Researcher: Which surface of the target does this binder cover?

Modeller: A mostly helical patch on 5-carboxymethyl-2-hydroxymuconate Delta-isomerase from Acidimicrobiia, where small nonpolar side chains lie among acidic ones. The binder is a 71-residue minibinder that meets it with two helices. All structures and outcomes here are computed, and none is confirmed by experiment.

Researcher: The target sequence is: MPHIIIEHSANLAKLTDMDALVDAVHQAALDDGLPALDALRTRAAPRDHYRIADGDPAYGFVYLTARIGPGREPETIQRFLNRLIDTVDEVLAPLQPDHPVAISAEVQLIDPTMRINRNHIRTHLAGGPRT

The starting binder is: NEIKKEILEKGLEIFRKLIRILQKLKRRVEELEKEGKKENEEEIKKLKEEIEIVKKQIAIVLKVMKAVKNS

A model of the two together, with the target as the first chain:
Amino acid sequence: MPHIIIEHSANLAKLTDMDALVDAVHQAALDDGLPALDALRTRAAPRDHYRIADGDPAYGFVYLTARIGPGREPETIQRFLNRLIDTVDEVLAPLQPDHPVAISAEVQLIDPTMRINRNHIRTHLAGGPRT
Amino acid sequence: NEIKKEILEKGLEIFRKLIRILQKLKRRVEELEKEGKKENEEEIKKLKEEIEIVKKQIAIVLKVMKAVKNS
Repeated sequence: MPHIIIEHSANLAKLTDMDALVDAVHQAALDDGLPALDALRTRAAPRDHYRIADGDPAYGFVYLTARIGPGREPETIQRFLNRLIDTVDEVLAPLQPDHPVAISAEVQLIDPTMRINRNHIRTHLAGGPRT
Repeated sequence: NEIKKEILEKGLEIFRKLIRILQKLKRRVEELEKEGKKENEEEIKKLKEEIEIVKKQIAIVLKVMKAVKNS
């Protein structure tokens, strides 16, 4: 169920390795333990048209949205979000001297009655029939 | 080609390890700073020096991986 969406200013794709950032966030989430391996899907979403603060083109942003089911305690959510945002901050740290990047993170709760999940990856990882 | 794939896979493995090392070092510094003991000041200084080295290593690996992808 967990989806992590890394919305970002498109300029970051030219300044760093966005695949590495996606991987780092994915691993950080798994290391935190909130999402299960077979359910976690992490992706980047570039934005080509944006304005940050006074409009300096050197600026960037990253906005993390983690879509998860309800029922977790606020402390668990905060621990999870801190783990993800710290990871983005570390990966992007080399850019900050010349390219200040604003980083934010939130959880969006998914109503389980308003979604459908068909996860063939889970069956594959469990070693089910492959033929 | 196959050599390019191997370099990127190894680069990603190194990157993952460096990120985990960095996070452990930073958490250790936070723990020691929270204790507030004067006897920890030299250990904190050494950990902060290690953190800076690891940050440089991460930057290098990211640059190499991006360059390989664009070659």

What does L22F do in the binder's first helix?

Modeller: It is predicted to impair binding. Binder L22 rests against target E90, and with phenylalanine there the binder cannot be placed reliably. The rigid ring may fit poorly where leucine sits.

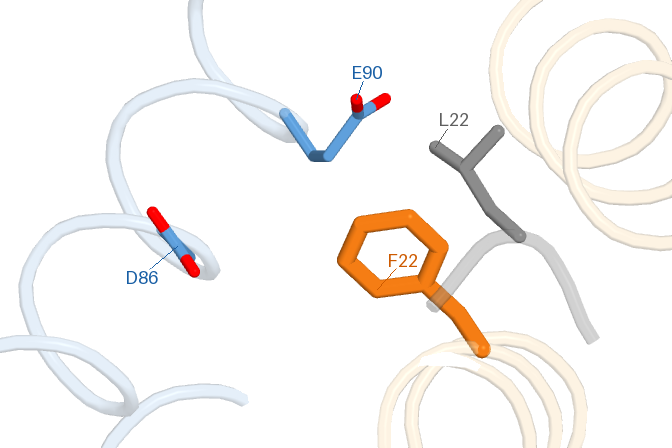
L22F near target D86 and E90, with the old side chain in gray, the new one in orange and target residues in blue. Each close-up shows one of several predicted models, with close polar atoms joined by dashes; some don't hold up in repeat predictions, and the text doesn't count them.

Researcher: And L22K at the same position?

Modeller: This mutant also underperforms in silico, again without a dependable pose. Lysine could in principle pair with target E90, but neither a charge nor a ring replaces leucine, which suggests that its compact aliphatic shape matters. L22 stays.

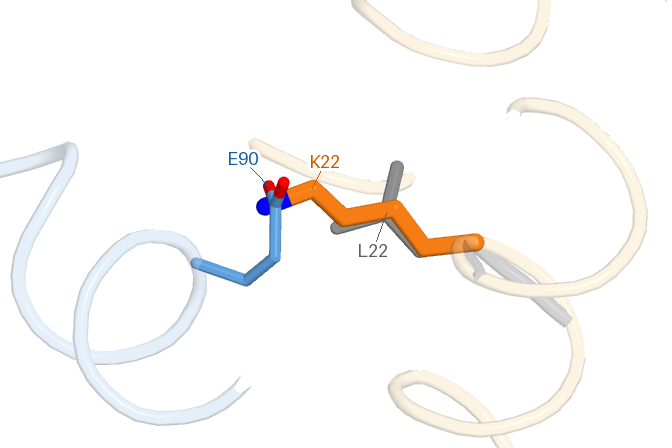
L22K overlaid on the earlier design's pose, beside target E90.

Researcher: What about L12Q, earlier in that helix?

Modeller: Predicted binding is weaker. Binder L12 lies against target D23, whereas the mutant's position on the target is uncertain. A polar amide may be a poor substitute for leucine's nonpolar surface.

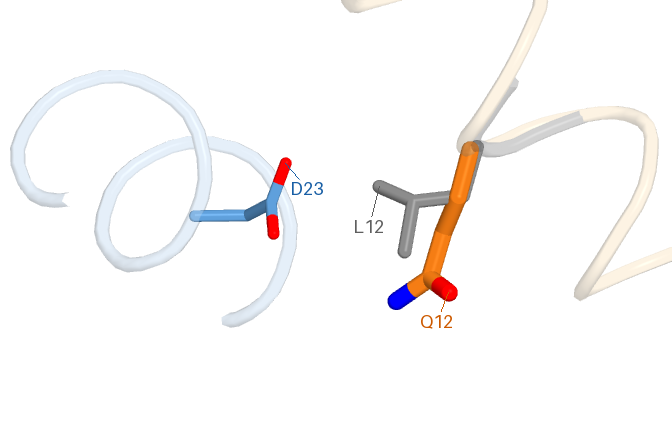
L12Q overlaid on the earlier design's pose, beside target D23.

Researcher: How does K26D fare, also in the first helix?

Modeller: It underperforms the starting design in silico. Binder K26 leans on target E90 and forms a salt bridge with it, while the mutant has no trustworthy pose. Aspartate probably replaces that attraction with repulsion. The starting sequence remains the working design.

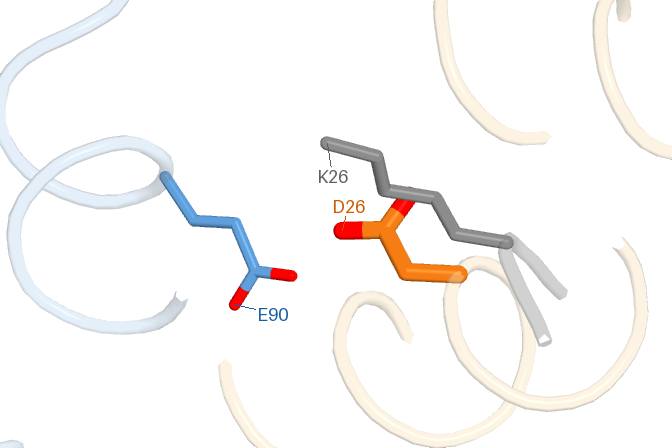
K26D with target E90.

Researcher: What happens with M65R in the second helix?

Modeller: Predicted binding is much stronger. Binder M65 only grazes D17 in a target loop, but arginine settles against it and forms a salt bridge. Its long, positively charged side chain seems well suited to this carboxylate. Binder L12 also gains contact with target A20, and this mutant becomes the working design.

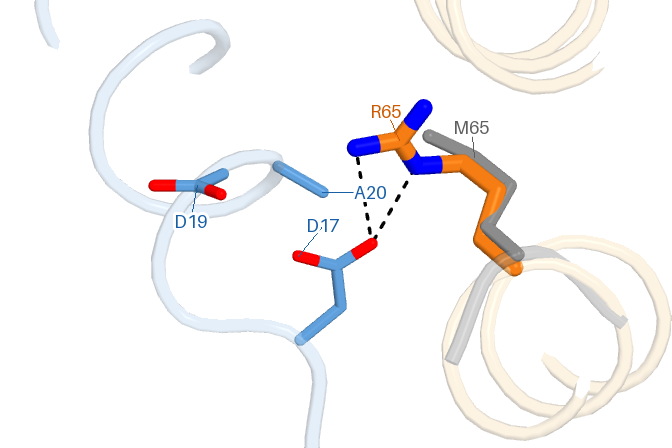
M65R with target D17, D19 and A20.

Researcher: What about Q23H in the first helix together with K66A in the second?

Modeller: The pair is predicted to impair binding. In the working design, binder Q23 hydrogen-bonds to target T87 and E90; histidine instead touches and hydrogen-bonds to target R83. Binder K66 hydrogen-bonds to the backbone of target A13 and lies against target K14 and T16, whereas alanine keeps no lasting contact. This mutant alone cannot separate the two effects, and it is set aside.

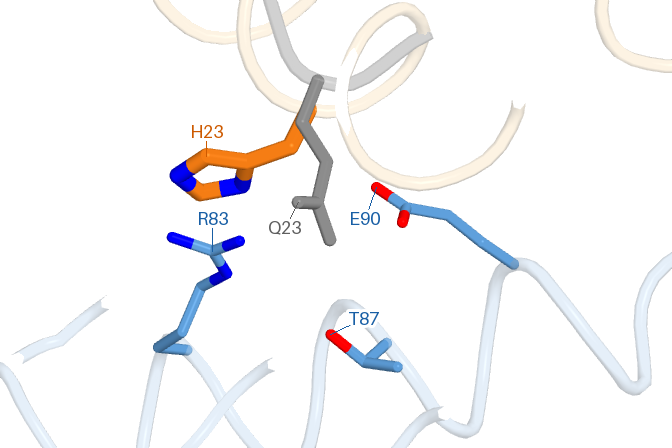
Q23H from the double mutant, with target R83, T87 and E90.

Researcher: And Q23H alone?

Modeller: Predicted binding is essentially unchanged. Histidine again trades target T87 and E90 for R83, and binder R27 no longer sits near that like-charged residue. Since this exchange is about neutral, K66A probably explains the pair's decline, perhaps because alanine is too short to reach the target. The working design keeps Q23.

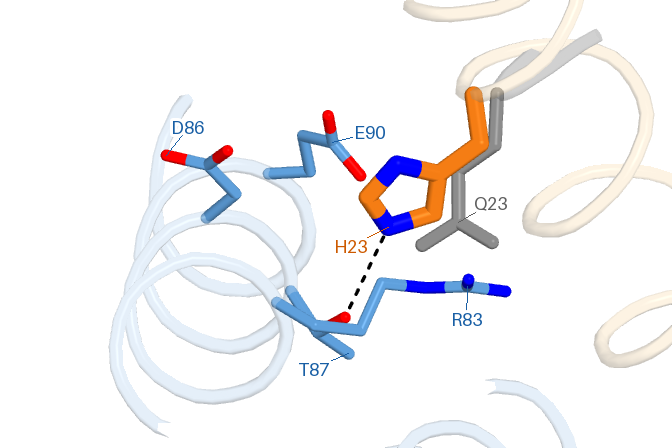
Q23H with target R83, D86, T87 and E90.

Researcher: What does R65N do in the second helix?

Modeller: It is predicted to impair binding severely. Binder R65 makes the salt bridge to target D17, and with asparagine no convincing arrangement of the complex emerges. Both methionine and asparagine trail arginine by a wide margin, so this position appears to need positive charge with enough reach. R65 is retained.

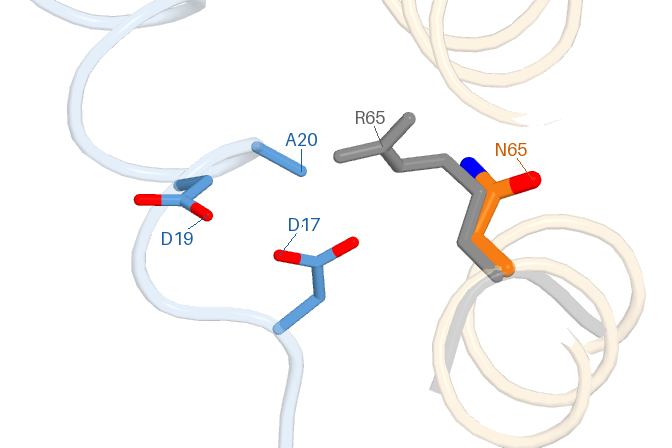
R65N overlaid on the earlier design's pose, with target D17, D19 and A20.

Researcher: How about R20L in the first helix?

Modeller: This mutant underperforms in silico. Binder R20 forms a salt bridge with target D31, which leucine hardly reaches. The likely cost is a lost charge pair with little packing in return, so R20 stays.

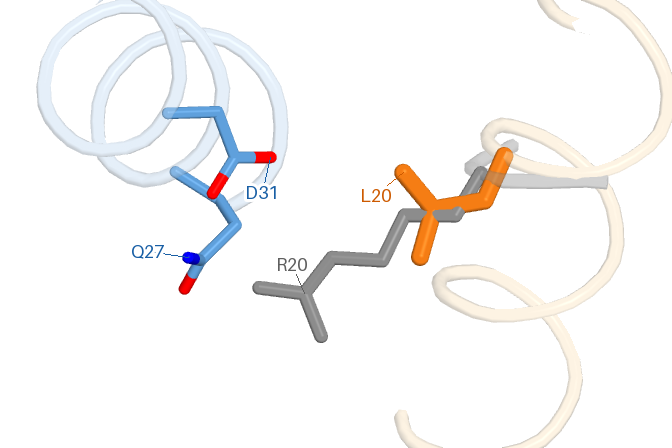
R20L with target Q27 and D31.

Researcher: And K66L in the second helix?

Modeller: It outperforms the working design in silico. Lysine's hydrogen bond to the backbone of target A13 disappears, and leucine nestles against target L15 and T16. Binder L62 also gains contact with target V91. Taken with the alanine mutant, this suggests that position 66 needs nonpolar bulk more than charge. K66L is carried forward alongside M65R.

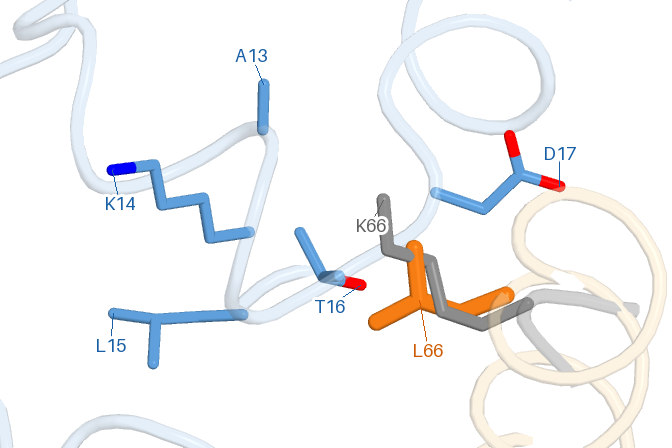
K66L with target A13, K14, L15, T16 and D17.

Researcher: What does R27K do in the first helix?

Modeller: It performs about equally in silico. Binder R27 sits near the like charge of target R83, while lysine makes no persistent target contact. Binder Q23 also loses its hydrogen bond to target E90. Any relief from repulsion may be small or offset by that loss. The working design keeps R27.

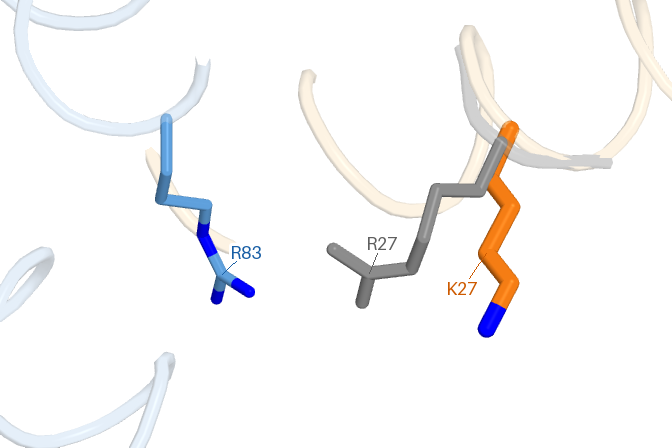
R27K with target R83.

Researcher: What about R16E with Q23L, both in the first helix?

Modeller: Together they are predicted to improve binding. Binder R16 has a salt bridge with target D23; glutamate stays against D23 despite their like charges, and also touches and hydrogen-bonds to target Q27. At binder position 23, leucine gives up the hydrogen bonds to target T87 and E90 and lies across target Q27, A28 and D31.

The neighbours change too. Binder I19 now meets target A24 and Q27, and binder R27 takes over from R20 in the salt bridge to target D31. Binder L12 loses target D23, and binder F15 loses target V91. Better seating along this target helix may outweigh the unfavorable charge pairing, though neither substitution can be credited alone. Both enter the working design.

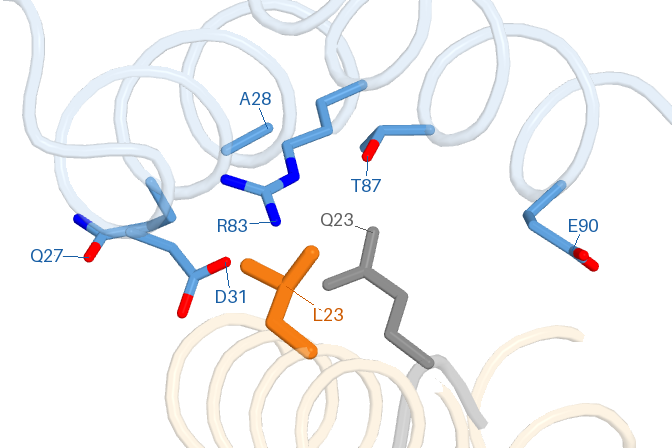
Q23L with target Q27, A28, D31, R83, T87 and E90.

Researcher: How does K55H fare in the second helix?

Modeller: Predicted binding is far weaker. Binder K55 rests on target E90 and forms a salt bridge, whereas the shorter, mostly neutral histidine offers only a hydrogen bond. In the binder's first helix, E16 loses its hydrogen bond to target Q27, and I19 leaves target A24 and Q27. Binder L12 regains target D23, and binder F15 and I19 meet target V91, apparently without compensating. K55 may help hold the whole binder in place, and it stays.

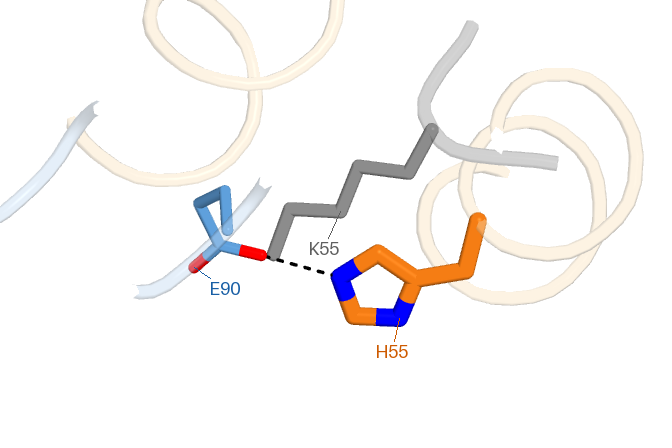
K55H with target E90.

Researcher: And L12E in the first helix?

Modeller: It underperforms by a large margin in silico. Binder L12 covers target A20, while glutamate finds no stable partner. Binder E16 and R20 lose their hydrogen bonds to target Q27, although binder K69 gains packing against target D17. Nearby target D19 and D23 may repel the new charge, but neutral glutamine also underperforms here, so lost nonpolar packing is the likelier shared cause. L12 is kept.

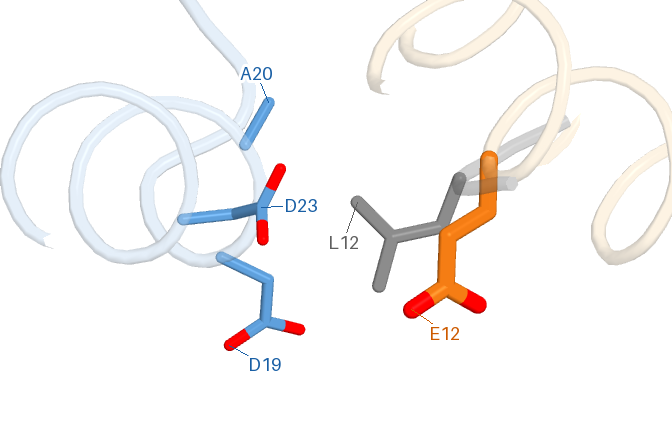
L12E with target D19, A20 and D23.

Researcher: What happens with F15L and R20K together in that helix?

Modeller: They are predicted to impair binding greatly. Binder F15 spans target A20 and A24, but leucine reaches only A20. Binder R20 hydrogen-bonds to target Q27, which lysine merely brushes. Target Q27 also loses its hydrogen bond from binder E16 and its packing with binder I19 and L23, while binder L12 and A59 pick up target D23 and P94, respectively. The smaller side chains may loosen the fit around Q27, but their separate effects are unknown. Neither is adopted.

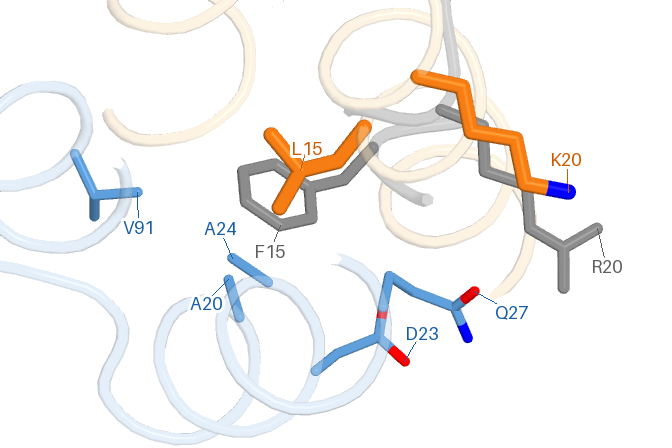
F15L and R20K with target A20, D23, A24, Q27 and V91.

Researcher: What about E16W in the first helix with K55R in the second?

Modeller: Predicted binding is much weaker. Tryptophan lies over target Q27, A28 and D31, without glutamate's hydrogen bond to Q27 or its contact with target D23. Arginine preserves the salt bridge to target E90 but not lysine's packing. Binder I19 loses target A24 and Q27, and binder R20 exchanges its hydrogen bond to Q27 for contact with target D31. Binder L12 and F15 regain target D23 and V91, respectively. The bulky ring might displace the first helix, though either substitution could be responsible. The working design is unchanged.

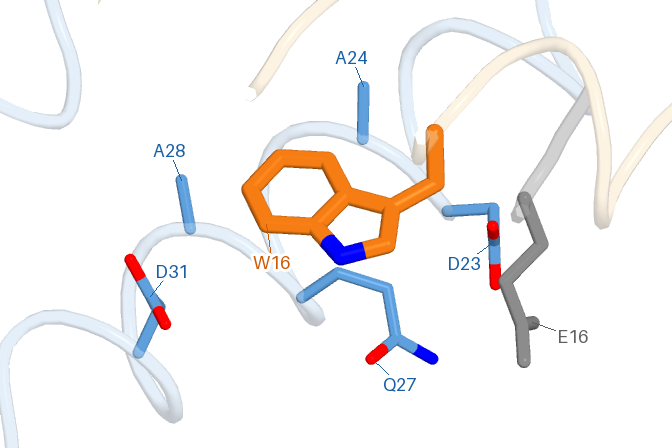
E16W with target D23, A24, Q27, A28 and D31.

Researcher: Which design is best overall?

Modeller: The one carrying R16E, Q23L, M65R and K66L. It far outperforms the starting binder in silico, and its interface is predicted with confidence.

Its sequence is: NEIKKEILEKGLEIFEKLIRILLKLKRRVEELEKEGKKENEEEIKKLKEEIEIVKKQIAIVLKVRLAVKNS

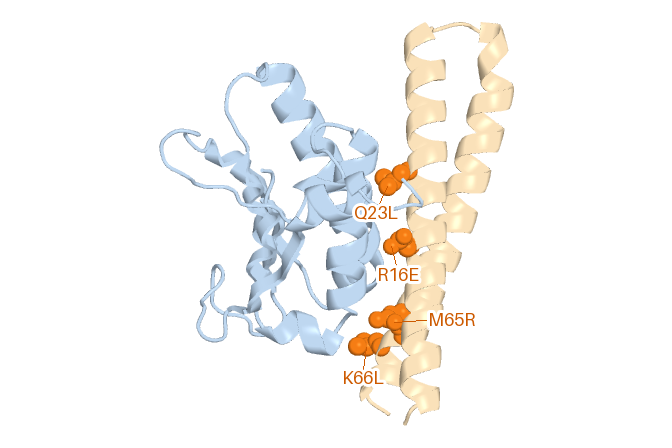
The whole final complex, with the target in pale blue, the binder in pale orange and side chains that differ from the start as orange spheres.

Researcher: What does this target want from a binder?

Modeller: The predictions favor long, positively charged side chains facing several of the target's acids. The clearest case is binder R65 at target D17, with binder K69 bridging to target D17 and D19 nearby. Binder K26 and K55 pair with target E90, and a binder arginine, R27 in the final design, pairs with target D31.

They also favor nonpolar side chains large enough to reach the target's surface: binder L12 and F15 over target A20, binder F15 and I19 over target A24, binder L23 over target Q27 and A28, and binder L66 against target K14 to T16. Hydrogen bonds from binder E16 and R20 to target Q27 accompany the best predicted fit, even with E16 beside target D23, so charge matching alone is an incomplete guide.

The predictions argue against polar or acidic residues at binder position 12, phenylalanine or lysine at 22, aspartate at 26, leucine at 20, histidine at 55, methionine or asparagine at 65 and probably alanine at 66. They also disfavor combinations that loosen the first helix's contacts with target A24 and Q27, even when new contacts appear elsewhere.